Antibody Fv design against a CooT family nickel-binding protein

The starting design was an antibody Fv that lay across the strands of a CooT family nickel-binding protein from Thermoplasmata, gripping them with heavy and light chain loops. Nothing here was measured: every structure and every effect on binding is a computed prediction.

Target: MCEFTVYVDGHEDSDIVATSVIKTVVKPDCIVLMNTAGKVVKVPNARITKVDTIMTELILETCEA

Starting design: VH: QVQLVQSGAEVKKPGSSVKVSCKASGGSINEFIISWVRQAPGQGLEWMGWIDPGYWLENYAQKFQGRVIITADESSNTAYMELNSLKSEDTAVYYCAKNGSEYDPRVVIIYTGILDIWGQGTMVTVSS VL: DIVLTQTPLSLPVSLGDQASISCRSSQSVLYSNGYSYLHWYLQKPGQSPKLLIYKTSDRFSGVPDRFSGSGSGTDFTLKISRVEAEDLGVYFCSQDSFDSPATFGAGTKLELK

Predicted starting complex, target first:
């Protein structure tokens, strides 16, 4: 199972907002992440800027509304 | 304040299905997650699943996967739980409940095991 | 799944007594952020469960300070310093750990002697 590490506005360990992510829902005003245990993290006003399937990483970027 | 009001009691035969409604007021159902929990007579609580209607996201406990369908209708501000292929051991009170959340500077974390607002419950009796 | 074992299953008390209810988990419910995701609900007769305590020791809004929670890892306790009539009912612990689905204990019935 591909389990992604998700970063917001950077790629450092301190930029991680979720790990073990198996589902991602993209909406115009929010990105929703779900991990292997069904925990949900929502990132308001964000977009995906990079998907790396080799490193199993998602990079998100926020845009202040 | 958010309130959750459920549909009335039902009596069902084995092999049939039941669909319980959970109408929200005091807020849009699209803004929160609704969980479903059941309680057999004289027994404890059992988590069934949840829905996040605003994001078309749902999750089911493994025990109920394939038998339960959790849906929502924004226009009526109502969540639904449908349980198929009913058995006598499905006799229980079925509750809907709103999940709690914690706010971090960049994100909103949803606690799937913290249920802060509950519906009144719906008794479903399965008898042959 | 994480199994929660509550003791006792029935707790007879007199009003004004201190009450103590135990919840033991089959695995740690401690998350890497330092919190143990162990919660307590009260179900009064004929009512829905209501949240009392979350994350081991945090009281939910409106819950009297005679309720307190403590514990770590696998062993958790709910205490009521002076039992009042409105405290009677069934107490459930629950867990929402990172790596497993939410589960509930079987309940402890707090009742008058």

Binder residues carry H: (heavy) or L: (light), target residues have no prefix, and numbering is sequential along each chain. In CDR-H2, H:Tyr55 covered Val25, Lys27, Cys30, Val32 and Lys42, while H:Trp50, H:Leu57 and H:Asn59 surrounded Met34. CDR-H3 made backbone hydrogen bonds to Val40 and Lys42. Salt bridges joined H:Asp52 to Lys42 and L:Asp96 to Lys39. Each round was built on and compared with the incumbent, the best design so far.

Round 1 made the replacement L:Ser97→Leu in CDR-L3, which was predicted to leave binding about unchanged. Serine had only grazed Lys39. Leucine made a backbone hydrogen bond to it, but its side chain found no packing. It was not kept.

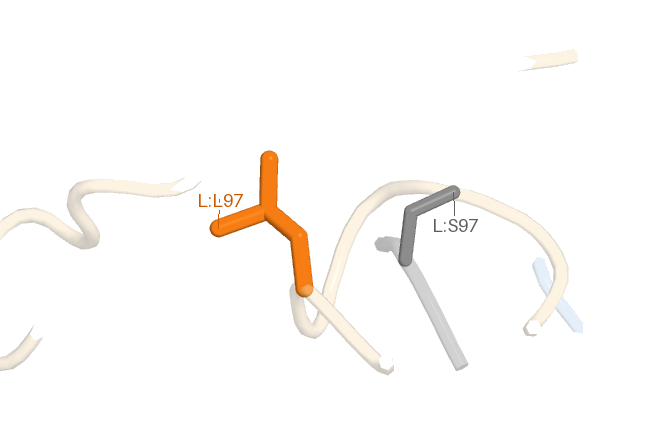
The site of L:Ser97→Leu, with old side chains gray, new ones orange and target residues blue in all close-ups, though none is near enough to appear here. In every panel, a dashed line is a polar contact in that particular model; some don't hold up in repeat predictions, and the text doesn't count them.

Round 2 combined H:Tyr55→Leu, H:Val107→Gly, H:Val108→Ile and L:Phe98→Tyr, with little predicted effect on binding. L:Tyr98 added hydrogen bonds to Thr19 and Asn35, and H:Ile108 traded a backbone bond to Lys42 for packing on Val17 and Val43. However, H:Leu55 and H:Gly107 covered less surface, and the H:Asp52 salt bridge disappeared. Gains and losses may have cancelled, and the incumbent stayed.

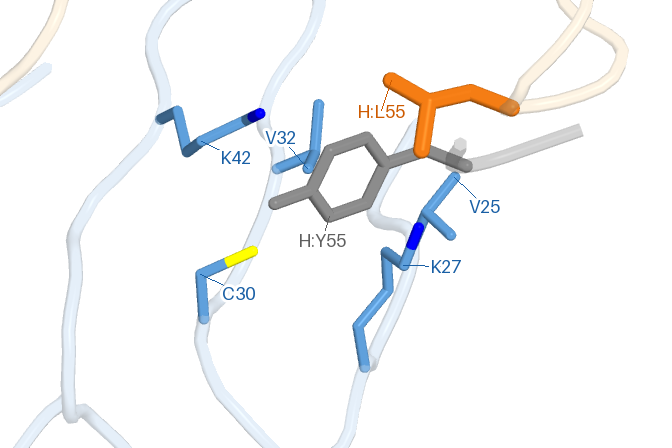
H:Tyr55→Leu beside Val25, Lys27, Cys30, Val32 and Lys42.

In round 3, H:Ile33→Val, H:Tyr55→Trp, L:Tyr37→Lys and L:Asp99→Asn were together predicted to diminish binding, and were dropped. The heavy chain residues had packed on Val40 and the Val25 patch, respectively, while the light chain pair had little contact. The variant could not be placed reliably on the target, leaving the cause unknown.

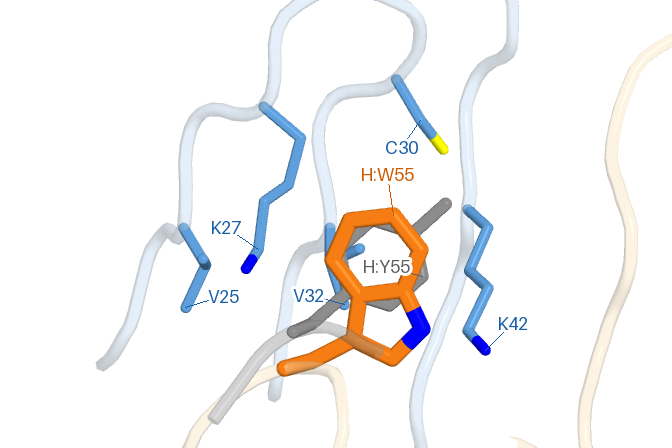
H:Tyr55→Trp with Val25, Lys27, Cys30, Val32 and Lys42.

Round 4 tried H:Leu57→Thr, H:Arg106→Tyr, H:Ile110→Ala and L:Ser97→Pro, a set predicted to diminish binding and also discarded. It shortened the side chains resting on Lys23, Met34 and Val40, and removed an arginine bonded to the Ser14 backbone. No dependable model of the complex emerged to show which change mattered.

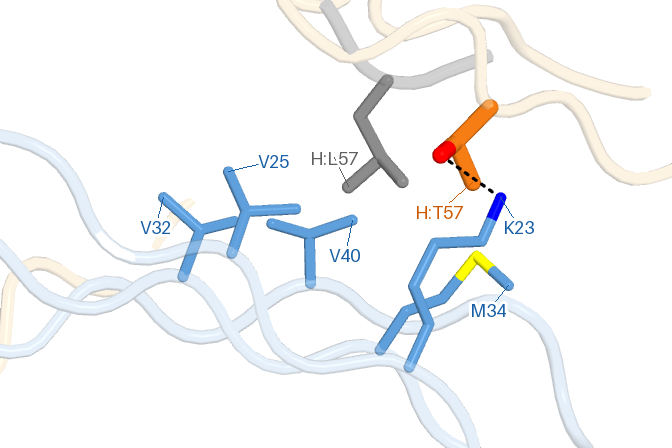
H:Leu57→Thr near Lys23, Val25, Val32, Met34 and Val40.

With H:Ile109→Tyr in round 5, predicted binding held level. Both side chains only brushed Val40 and Val41, so the ring added bulk to CDR-H3 without real packing. The incumbent remained.

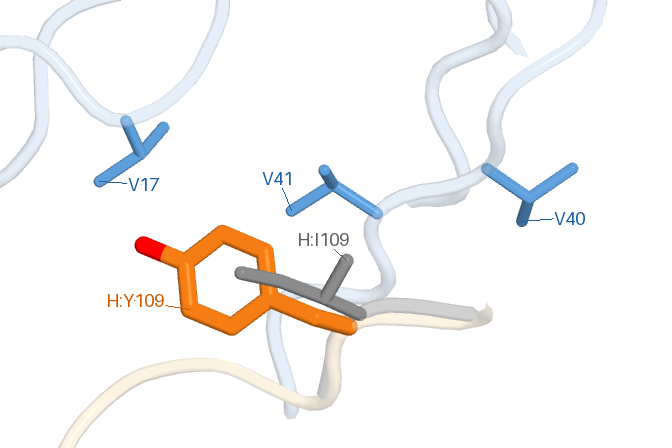
H:Ile109→Tyr near Val17, Val40 and Val41.

Round 6, L:Phe98→Leu, made no appreciable difference to predicted binding and was not retained. Leucine still packed on Lys39 and gained a backbone bond to Asn35. Neighbouring backbones bonded to Lys39, while H:Val107 lost Val41. Phenylalanine thus seemed to offer no advantage over a smaller hydrophobic residue.

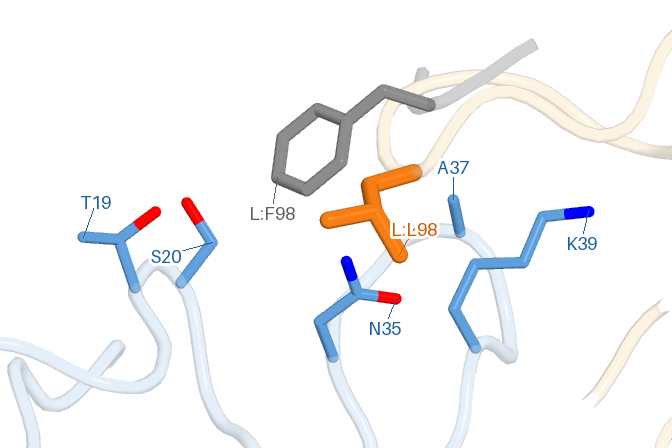
L:Phe98→Leu among Thr19, Ser20, Asn35, Ala37 and Lys39.

In round 7, L:Asn33→Arg in CDR-L1 was predicted to boost binding and became part of the incumbent. Asparagine had no stable contact, and the longer arginine just reached Ile16 and Val17. Elsewhere, L:Ser97 and L:Ser100 gained backbone bonds to Lys39, and L:Phe98 met Val41. The light chain may have seated better, but similar bonds had brought no gain in round 6, so the explanation is incomplete.

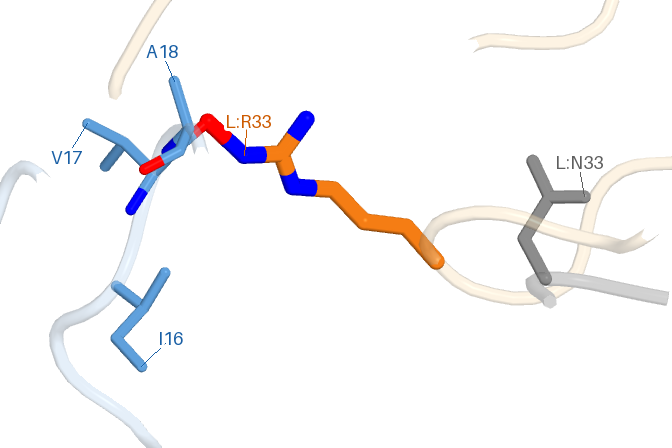
L:Asn33→Arg beside Ile16, Val17 and Ala18.

Round 8 paired H:Arg106→Glu with L:Pro101→Ile and was predicted to diminish binding. The arginine had lain loosely by Ser14 and Asp15, the proline by Ala37 and Lys39. Glutamate might be repelled by that acidic stretch, and losing proline might loosen CDR-L3, but the variant's placement was too uncertain to tell. Neither was kept.

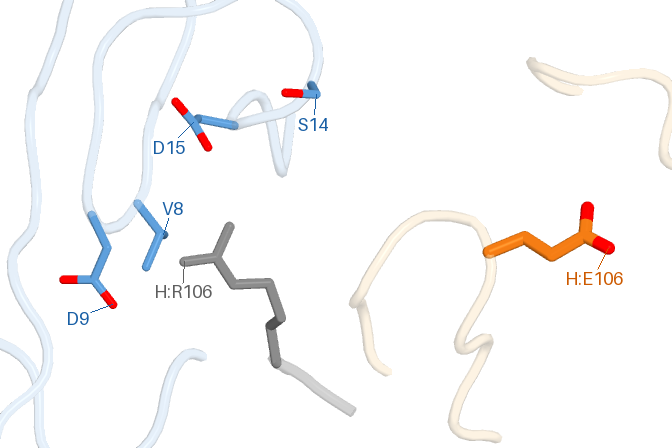
H:Arg106→Glu near Val8, Asp9, Ser14 and Asp15, with the variant laid onto the earlier design's pose.

Round 9 made L:Phe98→Tyr alone, and it was predicted to boost binding. The ring kept its packing on Asn35 and Lys39 and exchanged Ala18 and Val41 for Thr19. It also hydrogen-bonded to the Thr19 backbone, presumably through the hydroxyl that both phenylalanine and leucine lack. This replacement was carried forward.

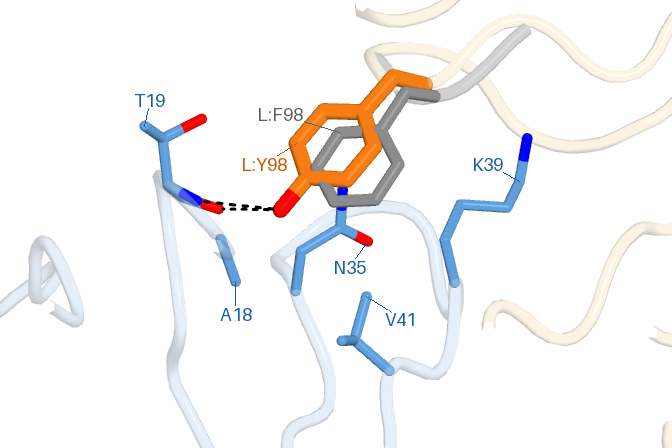
L:Phe98→Tyr among Ala18, Thr19, Asn35, Lys39 and Val41.

Round 10 brought together H:Tyr55→Leu, H:Glu58→Asp, H:Val108→Ile and L:Arg33→Tyr, which were predicted to diminish binding. H:Leu55 retained only Lys27 and Val32, and H:Ile108 shifted from Val17, Val41 and Val43 to Lys42 and Pro44. The other two stayed peripheral. The H:Asp52 salt bridge and the packing of H:Leu57 and H:Asn59 on Met34 were lost, suggesting that CDR-H2 had slipped. The incumbent stood.

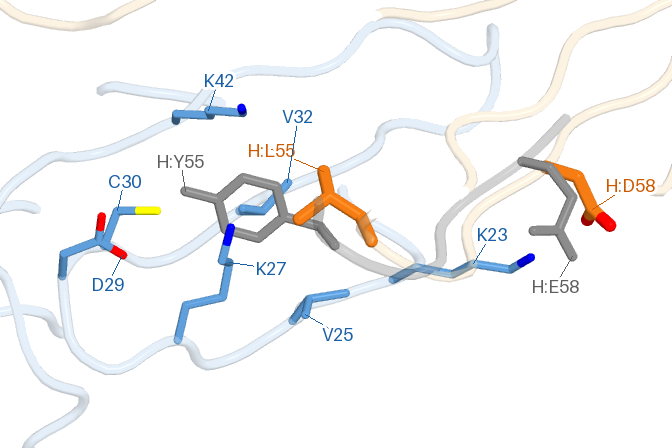
H:Tyr55→Leu and H:Glu58→Asp with Lys23, Val25, Lys27, Cys30, Val32 and Lys42.

L:Ser97→Phe, in round 11, was predicted to diminish binding and was set aside. Both residues made the same backbone bond to Lys39, so the contacts do not explain the loss. Leucine had been tolerated earlier, and the larger, rigid ring may have been harder to accommodate.

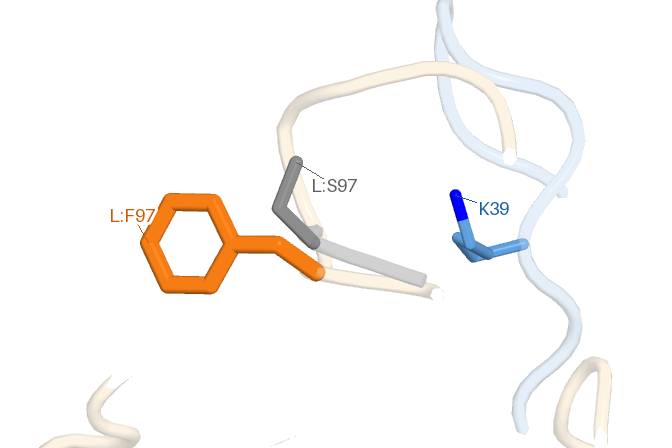
L:Ser97→Phe beside Lys39.

Round 12 introduced L:Gly34→Phe and L:Ser97→Asn, a pair predicted to boost binding. Where glycine had made no lasting contact, phenylalanine packed on the largely nonpolar loop of Val17, Ala18 and Thr19. L:Asn97 preserved the backbone bond to Lys39. H:Val107 also settled on Val17 and Val41, and H:Thr112 bonded to Lys39. Both replacements entered the incumbent, though their shares of the gain were not separated.

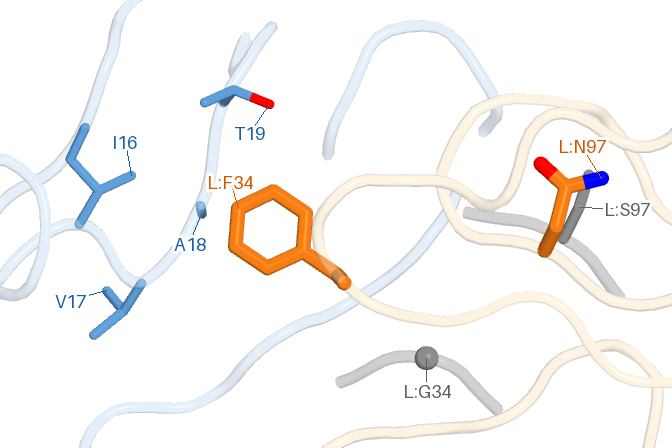
L:Gly34→Phe and L:Ser97→Asn with Ile16, Val17, Ala18 and Thr19, the old binder laid onto the new pose.

In round 13, L:Phe34→Leu was predicted to diminish binding. Leucine held Ala18 and Thr19 but not Val17, suggesting that the broader ring was needed to span this loop. H:Leu57 and H:Asn59 also came off Met34. Phenylalanine stayed.

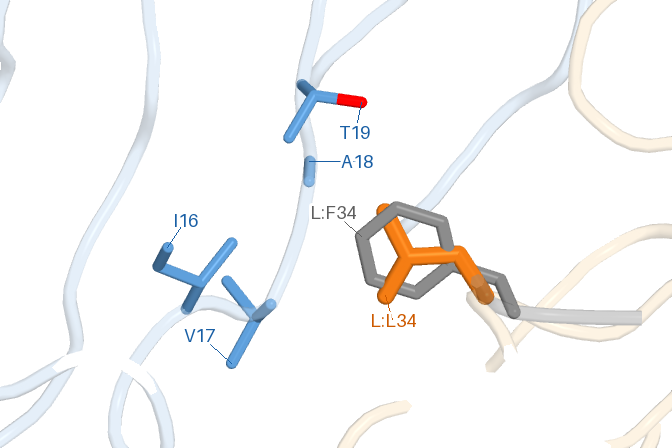
L:Phe34→Leu against Ile16, Val17, Ala18 and Thr19.

Round 14 applied L:Asn97→Ser and L:Pro101→Asp, and the prediction was for greatly diminished binding. Serine kept the backbone bond to Lys39, while aspartate merely skimmed Ala37 and formed no salt bridge. Two Met34 contacts were again lost. As in round 8, removing proline may have disturbed CDR-L3, but it was never replaced alone. The pair was rejected.

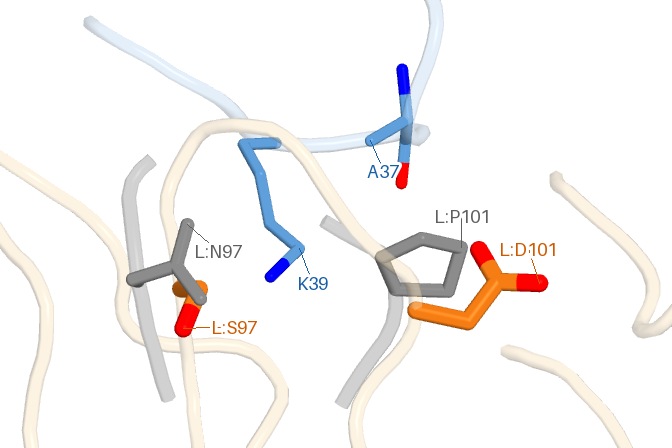
L:Asn97→Ser and L:Pro101→Asp near Ala37 and Lys39.

For H:Val107→Ala with L:Tyr35→Trp in round 15, binding was predicted to stay about the same. Tryptophan packed on Lys39, which tyrosine had only grazed, and on Val41. Alanine gave up Val17 and Val41, which H:Val108 took over, and CDR-H3 lost its backbone bonds to Val40 and Lys42. The exchange appeared even, and the incumbent was unchanged.

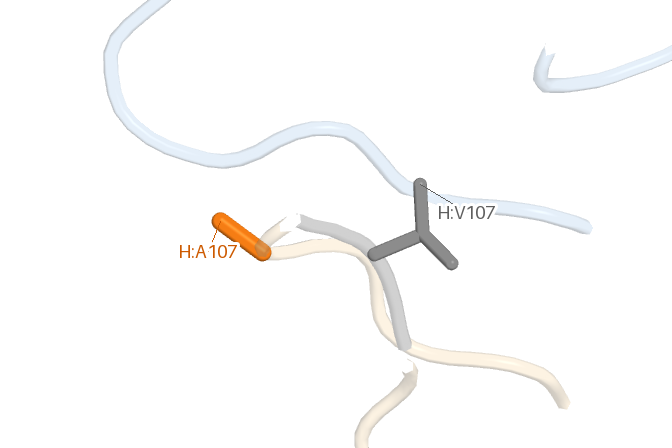
The site of H:Val107→Ala, with the old binder laid onto the new pose and no target residue near enough to draw.

Round 16, H:Asn59→Gln with L:Asp96→Lys, was predicted to diminish binding sharply and was discarded. Asparagine had packed on Met34, and aspartate had paired with Lys39. Turning that salt bridge into two facing positive charges is a plausible cause, but it was not tested separately and the complex could not be modelled with confidence.

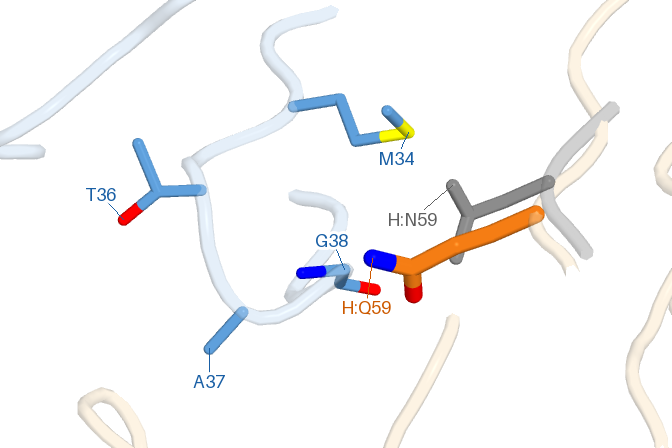
H:Asn59→Gln near Met34, Thr36, Ala37 and Gly38.

Round 17 tested H:Tyr55→Leu by itself, and it was predicted to diminish binding greatly. Leucine kept Lys27 and Val32 but lost Val25, Cys30 and Lys42. Packing by H:Leu57 on Lys23, H:Asn59 on Met34 and H:Ile110 on Lys42 went too. The flat ring probably braced this area by covering both hydrophobic residues and lysine stems, and other replacements may have masked its loss in round 2. Tyrosine stayed.

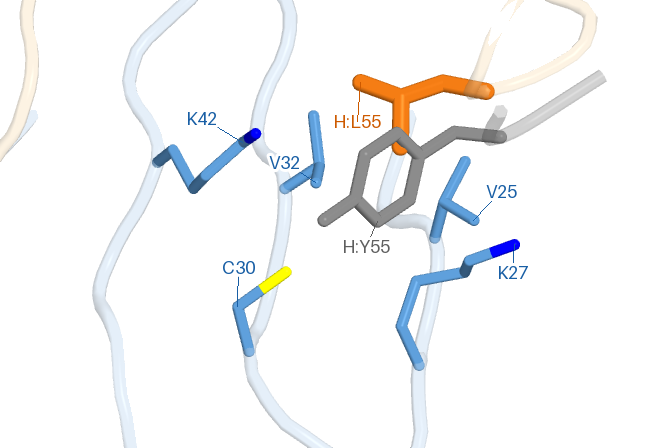
H:Tyr55→Leu over Val25, Lys27, Cys30, Val32 and Lys42.

In round 18, H:Glu58→Asp, H:Val107→Gly, H:Val108→Ile and H:Ile109→Val were jointly predicted to boost binding, and were adopted. H:Asp58 remained marginal, and H:Gly107 surrendered Val17 and Val41. H:Ile108 packed on Val43, while H:Val109, at a previously loose position, packed on Lys42 and took over the backbone bond from position 108. H:Ile110 left Val40 and Lys42. CDR-H3 seemed to have shifted along the strand, perhaps eased by glycine, but the contacts alone do not explain the gain or single out one replacement.

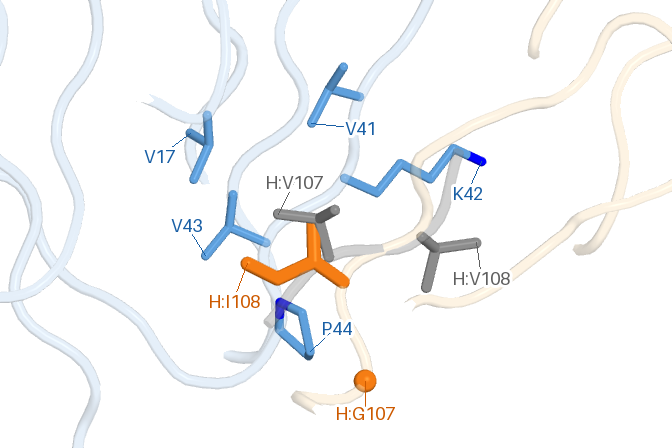
H:Val108→Ile and H:Val107→Gly with Val17, Val41, Lys42, Val43 and Pro44.

That variant was the best overall and was predicted to bind far better than the start. It carried H:Asp58, H:Gly107, H:Ile108, H:Val109, L:Arg33, L:Phe34, L:Asn97 and L:Tyr98. In its confidently modelled interface, L:Arg33 also packed on Ile16 and formed a salt bridge with Asp13.

Final design: VH: QVQLVQSGAEVKKPGSSVKVSCKASGGSINEFIISWVRQAPGQGLEWMGWIDPGYWLDNYAQKFQGRVIITADESSNTAYMELNSLKSEDTAVYYCAKNGSEYDPRGIVIYTGILDIWGQGTMVTVSS VL: DIVLTQTPLSLPVSLGDQASISCRSSQSVLYSRFYSYLHWYLQKPGQSPKLLIYKTSDRFSGVPDRFSGSGSGTDFTLKISRVEAEDLGVYFCSQDNYDSPATFGAGTKLELK

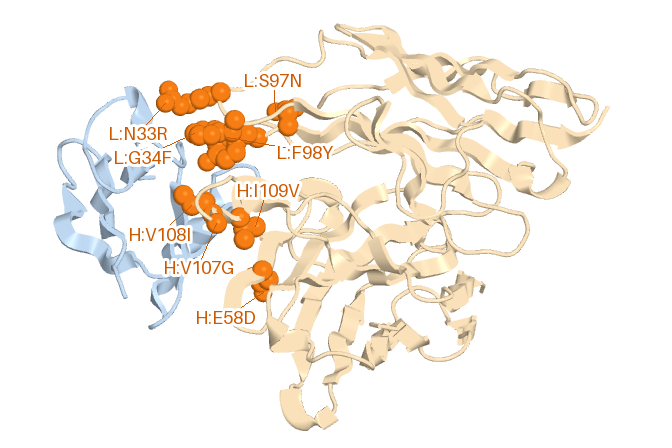
The final complex, with the target pale blue, the binder pale orange and side chains that differ from the start as orange spheres.

For this target, the predictions favor aromatic side chains at three sites: H:Tyr55 over Val25, Lys27, Cys30 and Val32, L:Phe34 across Val17 to Thr19, and L:Tyr98 on Asn35 and Lys39, with a hydrogen bond to Thr19. They favor arginine at L:33, and the best design kept aspartates at H:52 and L:96 facing Lys42 and Lys39. It also kept H:Trp50, H:Leu57 and H:Asn59 around Met34, and branched hydrophobic residues at H:108 and H:109 along Val43 and Lys42. The predictions argue against leucine at H:55 or L:34 and phenylalanine at L:97. Less certainly, since these changes came in combinations, they discourage reversing the charge at L:96 or removing L:Pro101.